Researcher: This site mixes greasy helical surface with lysines and a polar loop, so a binder must cover nonpolar groups without stranding polar ones. It belongs to an SIS domain-containing protein from Marinilactibacillus psychrotolerans.

Target: MKVWKKLLIFYLKQEELVFFAYGDTYLPALNFQNKMMKIDMPVQLSVLPGENRHLAANFGKEDCAIILSYSGESKNNYFITNILKKNHTCIIVVSANPDSHIASLADLVLPVAKSESKSVKLSTFSSQIAIDYILNTLYGCIFVANYEKNQTKRIESETLLLNDRFDS

Starting 80-residue minibinder: HMTLAEQILEMVDEALELLQQAEAAGKFDTPENREVRDEFLRQGAAFFEALPEAGDRSDEEILEAAREFFEAQAERIAQL

Structure prediction before any mutation:
Amino acid sequence: MKVWKKLLIFYLKQEELVFFAYGDTYLPALNFQNKMMKIDMPVQLSVLPGENRHLAANFGKEDCAIILSYSGESKNNYFITNILKKNHTCIIVVSANPDSHIASLADLVLPVAKSESKSVKLSTFSSQIAIDYILNTLYGCIFVANYEKNQTKRIESETLLLNDRFDS
Amino acid sequence: HMTLAEQILEMVDEALELLQQAEAAGKFDTPENREVRDEFLRQGAAFFEALPEAGDRSDEEILEAAREFFEAQAERIAQL
Repeated sequence: MKVWKKLLIFYLKQEELVFFAYGDTYLPALNFQNKMMKIDMPVQLSVLPGENRHLAANFGKEDCAIILSYSGESKNNYFITNILKKNHTCIIVVSANPDSHIASLADLVLPVAKSESKSVKLSTFSSQIAIDYILNTLYGCIFVANYEKNQTKRIESETLLLNDRFDS
Repeated sequence: HMTLAEQILEMVDEALELLQQAEAAGKFDTPENREVRDEFLRQGAAFFEALPEAGDRSDEEILEAAREFFEAQAERIAQL
């Protein structure tokens, strides 16, 4: 399946990128946001719980949203996803359940392997590893899609940061 | 001509298909084999995180590193 090629094409064509991540997926999303900032490709990520509706309402047809929802059945994420759909925003869903309510609204689904069987789980360790894989793969592919430009940007930033100490 | 990113993405798709086939075959029903899967994912995340640290590598050097990495991953899954 050529899911990753479609993801890269969707991502590189968009004006703004936003992540909707909660709980255990939030730290991987922050790490991705930080890496992308260093190559001047900013990603929005909401930190305030009650403001995700306003954030979603600000994106339109020139933008892309990535929804990190392992179950794909969160009512809050479903409501956010419907706002984005009404605004014609490109919707990418990362989920273990590609047939879920949230995934059914997506333009592209990135499936993650389920960590365990149907039993109740106390740990989400395997789901975090899977999310890290997806986000780092996305980052790496974005980086190499414009390798020379992205390396030039990093070098220019490193040059501006030289001599940032008084005793050097 | 396929870009560097497109060629690497094909390798990613092939690696994920191997994981899906192993899961469908019940290979991850044991804790030992689930640790192999988790390490597979950790190594993949680390490989992509390190790509910017490559320095002055050419596209061909990056592709050769990716081929070597993904071939080793495929062999690990094949031994399950």

Modeller: Every structure and outcome here comes from a prediction model, with nothing measured in a lab. Substitutions are always in the binder, and each variant is compared with its parent, the best design so far.

Researcher: In helix 2, A45 hydrogen-bonds through its backbone to target N136, and P52 rests on target Y139, F143 and R154. Is A45L/P52V tighter, looser or the same?

Modeller: Far looser, by prediction, with no reliable placement on the target. Either substitution could be responsible.

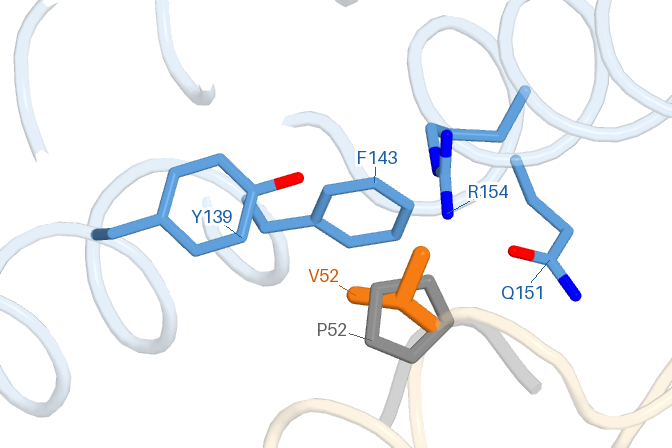
P52V beside target Y139, F143, Q151 and R154, with the old side chain gray, the new one orange and target residues blue. Here and below, any dashes link polar atoms that lie close in one sampled model; a bond that most other predictions lack is treated as absent in the text.

Researcher: D13, in helix 1, grazes the target's first residues. Would D13W strengthen binding?

Modeller: No, it is predicted to weaken. The tryptophan reaches target W4, L110 and P111, but binder V12 and L16 lose W4, so its bulk probably displaces useful packing.

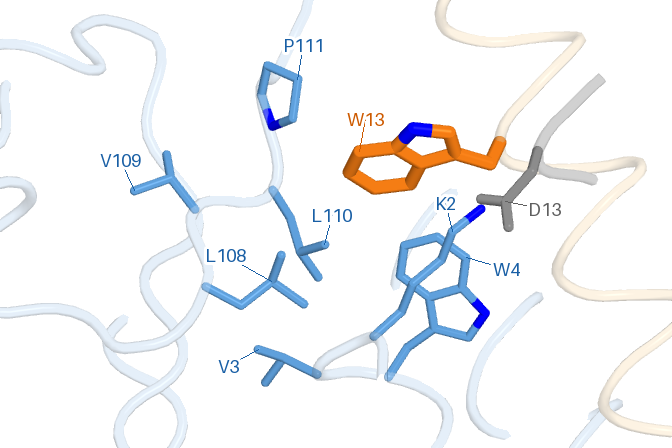
D13W near target W4, L110 and P111.

Researcher: A5 sits against target V144 and A145, and R42 against target I129. Would A5R/R42H bind better or worse?

Modeller: Much worse, as modelled, without a dependable pose. Arginine may suit A5's nonpolar spot poorly, though R42H could also contribute.

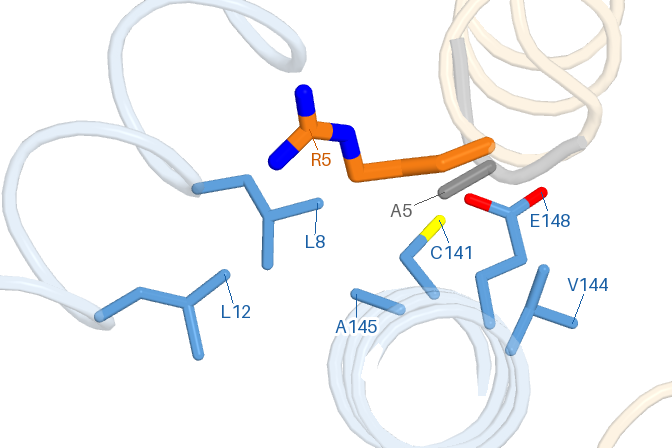
A5R near target C141, V144 and A145.

Researcher: L9 nestles among target W4, K5, L8 and C141, while I62, in helix 3, touches target Y147. Is binding preserved in L9D/I62V?

Modeller: No, predicted binding falls sharply and the pose becomes uncertain. Burying a carboxylate in that greasy patch is the likelier cause, though it isn't isolated.

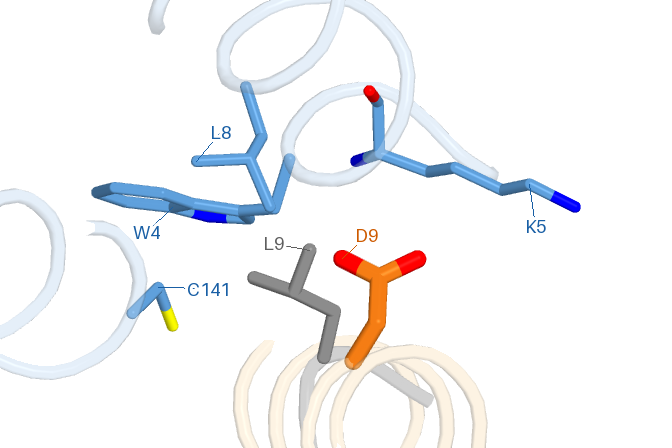
L9D laid onto the parent's pose, with target W4, K5, L8 and C141.

Researcher: L41 covers target I129 and Y133, and D13 only brushes the target. What does D13I/L41I do to complex formation?

Modeller: It is predicted to be strongly disfavoured, with no convincing pose. Both new residues branch near the backbone and may fit these helices less well.

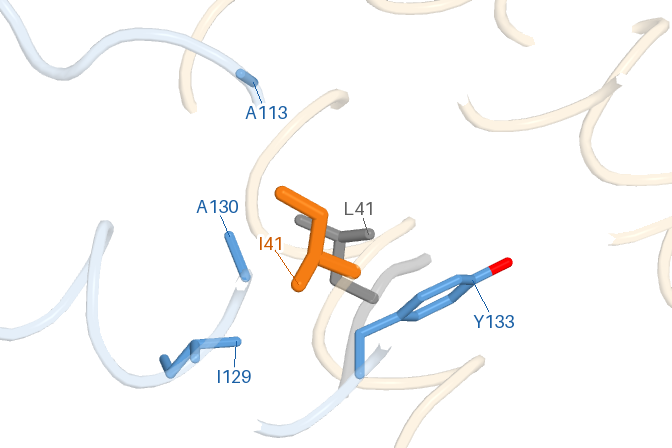
L41I near target A113, I129, A130 and Y133.

Researcher: D38 hydrogen-bonds to target S126, and E49 forms a salt bridge with target K35. Is D38Y/E49W a gain or a loss?

Modeller: A large predicted loss. The rings touch target I129 and K35, but both polar links vanish, and added bulk apparently cannot replace them.

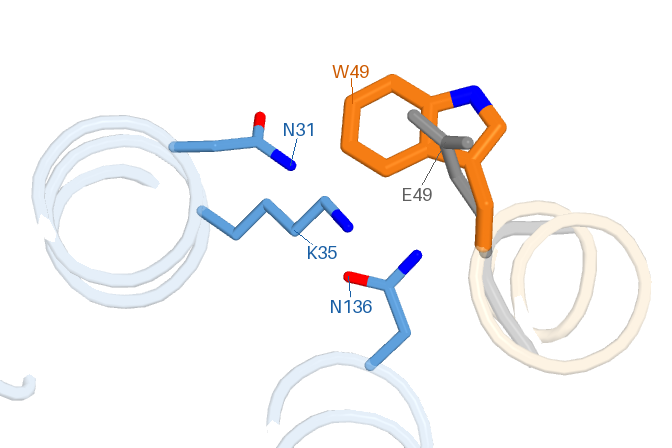
E49W near target N31, K35 and N136.

Researcher: I62 leans on target Y147. What is the verdict on I62L?

Modeller: About the same predicted binding, so I62 stays. Leucine keeps Y147 and adds target V144, suggesting that either nonpolar shape serves.

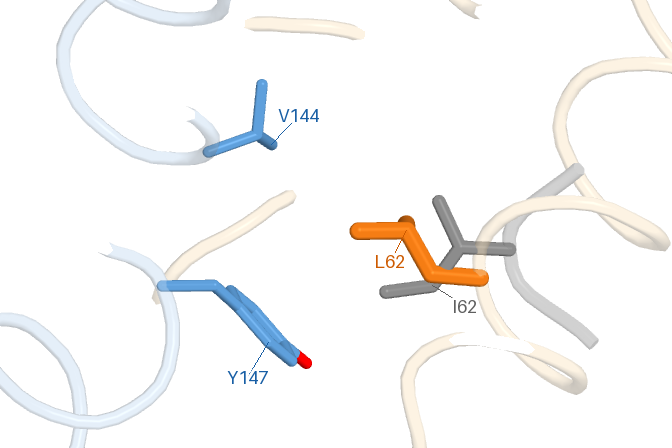
I62L beside target V144 and Y147.

Researcher: R34 skims target S115, and F48 lies across target N136, T137 and G140. Would R34L/F48T bind more strongly?

Modeller: No, the model expects weaker binding. L34 makes no lasting contact, and T48 hydrogen-bonds to target T137's backbone but leaves N136 and G140. Lost ring coverage plausibly contributes.

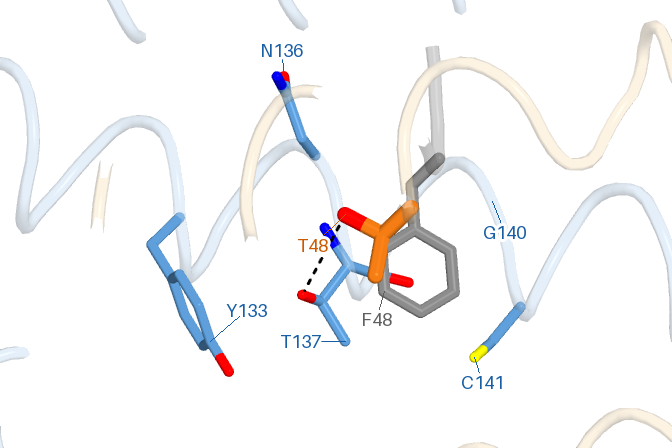
F48T near target N136, T137 and G140.

Researcher: A5 meets target V144 and A145, and A45 meets target N136. Is A5P/A45I better or worse?

Modeller: Neither, in the prediction, so the parent stands. P5 adds target L8 and C141, while I45 trades N136 for target D132 and Y133. Proline is often tolerated near a helix's start, though opposing effects could be cancelling.

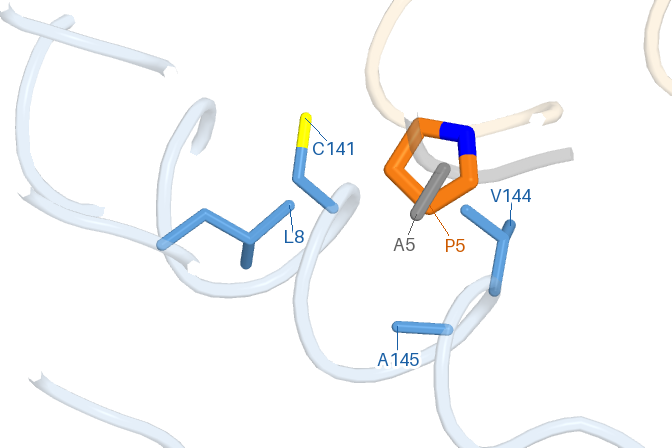
A5P among target L8, C141, V144 and A145.

Researcher: I8 lightly touches target V144, as R34 does target S115. Does binding survive I8R/R34A?

Modeller: It is predicted to drop steeply, with no trustworthy pose. A charge at position 8 might disturb nonpolar packing, but R34 is gone too.

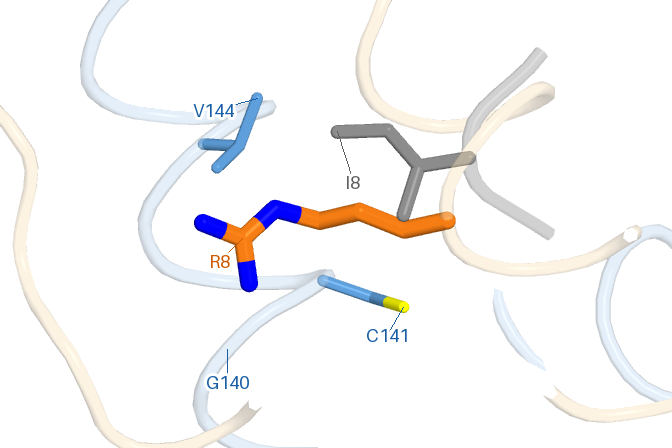
I8R near target G140, C141 and V144.

Researcher: E6 lies against target K5. How does E6P affect complex formation?

Modeller: It is predicted to be disfavoured. Proline scarcely reaches K5, removes a complementary charge and may strain helix 1.

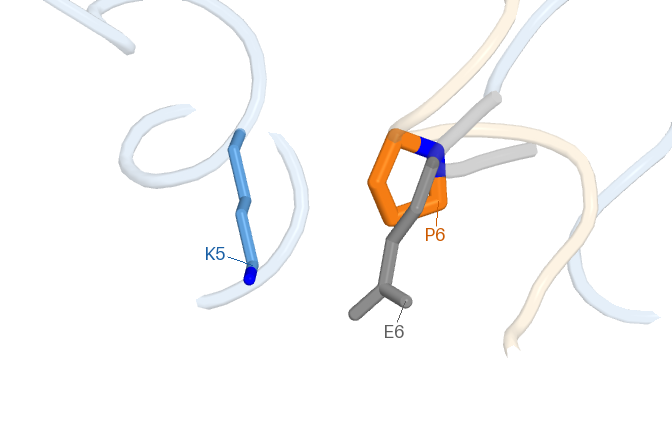
E6P beside target K5.

Researcher: L9 contacts target W4, K5, L8 and C141, while F28, in a loop, has no stable target contact. Is L9I/F28L a gain or a loss?

Modeller: A predicted gain, and it becomes the parent. I9 keeps the same partners, L28 stays clear, and binder D13 settles against W4. Subtle repacking is plausible, but neither substitution can be credited alone.

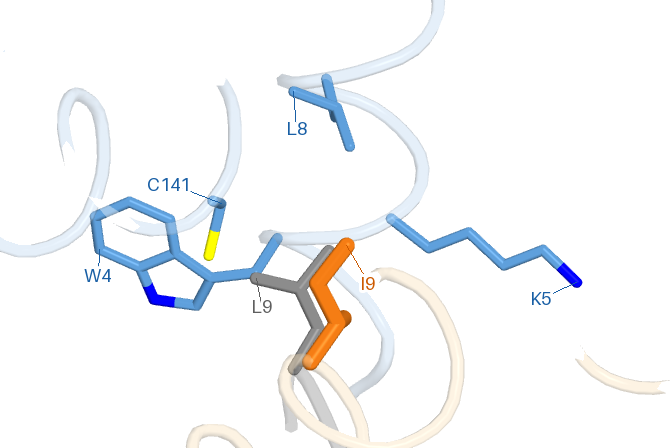
L9I among target W4, K5, L8 and C141.

Researcher: F48 spans target N136, T137 and G140. Is F48L alone tighter or looser?

Modeller: Far looser, the model predicts, and it finds no secure pose. Greasiness seems insufficient here. A broad ring probably covers the surface at G140, which has no side chain, better than leucine or threonine.

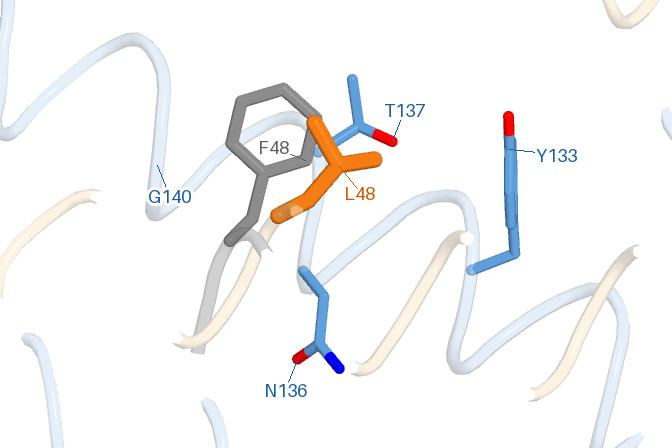
F48L near target Y133, N136, T137 and G140.

Researcher: L19, in helix 1, makes no persistent target contact. Would L19I strengthen binding?

Modeller: Yes, by prediction, and it is carried forward. I19 stays off the target too, but binder L16 moves from target W4 and Y133 to V3 and P111, while binder F40 picks up Y133. The effect looks indirect, perhaps through helix packing.

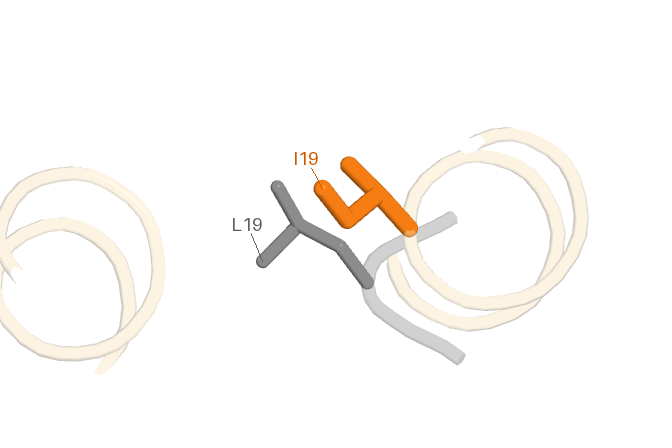
L19I, with no target residue close enough to be drawn.

Researcher: R37 hydrogen-bonds to target K114's backbone, and E49 pairs with target K35. Is R37T/E49I better or worse?

Modeller: Much worse, as computed. T37 loses the target, and I49 touches target N136 in place of the salt bridge. Both long, charged side chains may matter.

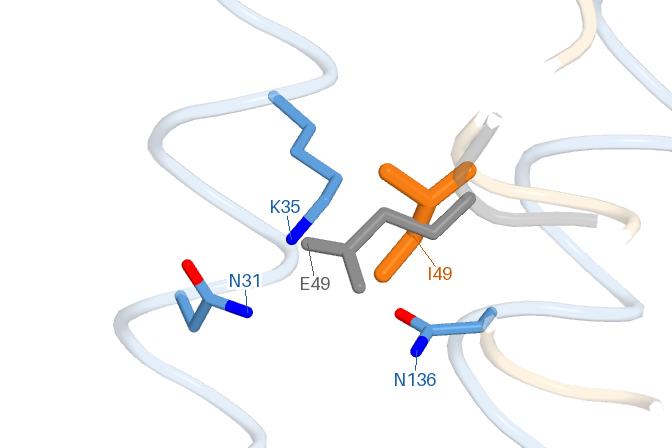
E49I near target N31, K35 and N136.

Researcher: In helix 2, N33 has no regular target contact, while L41 covers target I129, A130 and Y133. Is binding preserved in N33G/L41Y?

Modeller: Preserved and improved, in the prediction, making this the parent. G33 stays clear. Y41 keeps the packing and hydrogen-bonds to target A113's backbone, while binder E23 gains a bond to target K114's backbone. Tyrosine plausibly bridges greasy helix and polar loop, though N33G may contribute.

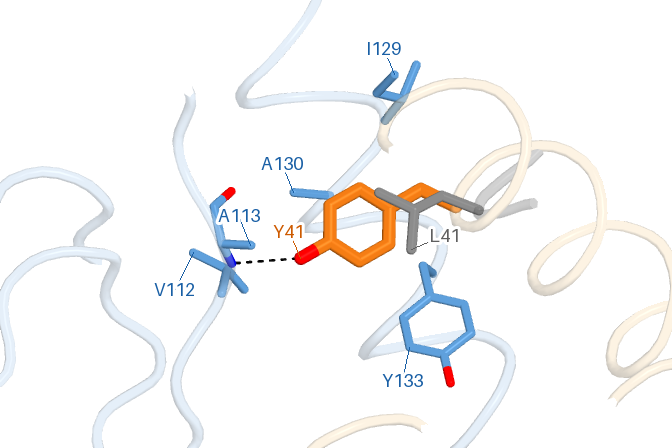
L41Y near target A113, I129, A130 and Y133.

Researcher: L16 rests on target V3 and P111, and D38 on target I129. What does L16S/D38N do to complex formation?

Modeller: It is predicted to leave it about unchanged, and isn't adopted. S16 only grazes target W4, and N38 keeps I129. New contacts from binder Q20 to target P111 and binder R37 to target S126 may compensate.

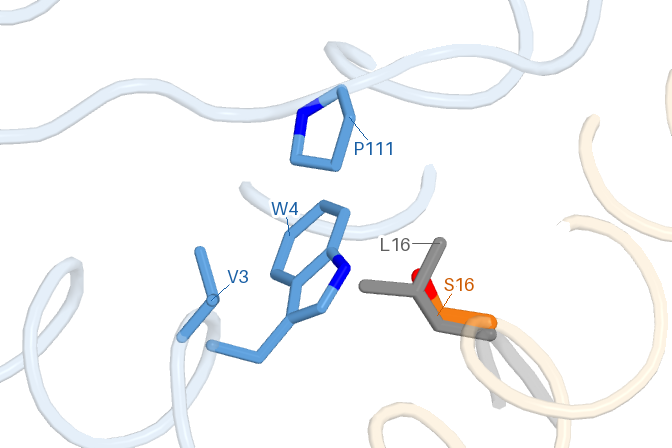
L16S near target V3, W4 and P111.

Researcher: L28 brushes the target loop from A113 to E116, and F48 covers target N136, T137 and G140. Is L28F/F48L a gain or a loss?

Modeller: A large predicted loss. F28 reaches A113, while L48 touches target Y133, N136 and T137 but abandons G140. Given the earlier F48L result, the missing ring is the likely cause.

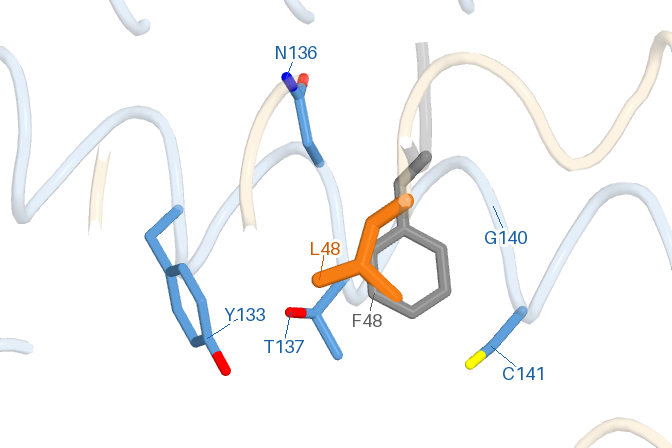
F48L beside target Y133, N136, T137 and G140.

Researcher: Which design comes out best?

Modeller: The one carrying L9I/F28L/L19I/N33G/L41Y, predicted to bind far better than the start, with a confidently modelled interface.

Final sequence: HMTLAEQIIEMVDEALELIQQAEAAGKLDTPEGREVRDEFYRQGAAFFEALPEAGDRSDEEILEAAREFFEAQAERIAQL

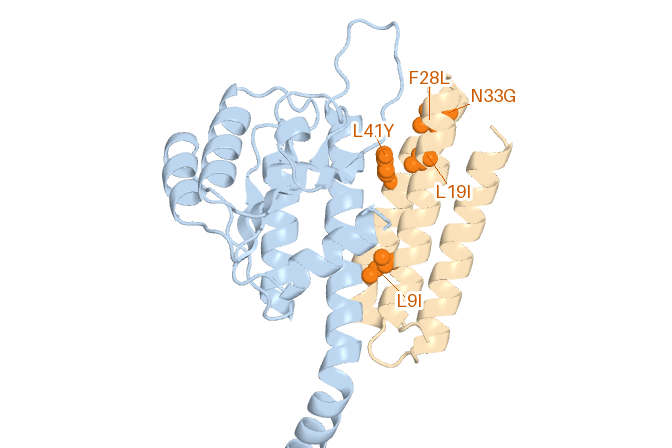
The final complex, with the target pale blue, the binder pale orange and side chains that differ from the start as orange spheres.

Researcher: What does this target want from a binder?

Modeller: The predictions favour nonpolar packing with polar links at its edges. Helix 1 supplies compact nonpolar residues: A5 and I8 against target V144, and I9 and V12 against target W4. Beside them, binder D13 bonds to the target's N-terminal backbone. Helix 2 supplies F48 over target G140, the best-supported requirement, P52 against target Y139 and F143, and Y41, whose ring packs while its hydroxyl can reach the loop. The predictions also favour keeping R37 for that loop's backbone and E49 for target K35, although neither is changed alone. Isoleucine at 19 seems to help indirectly.

They argue against a smaller residue at 48, tryptophan at 13 and proline at 6. Less certainly, since those substitutions come in pairs, they discourage charges at 5, 8 or 9 and trading polar links for greasy bulk.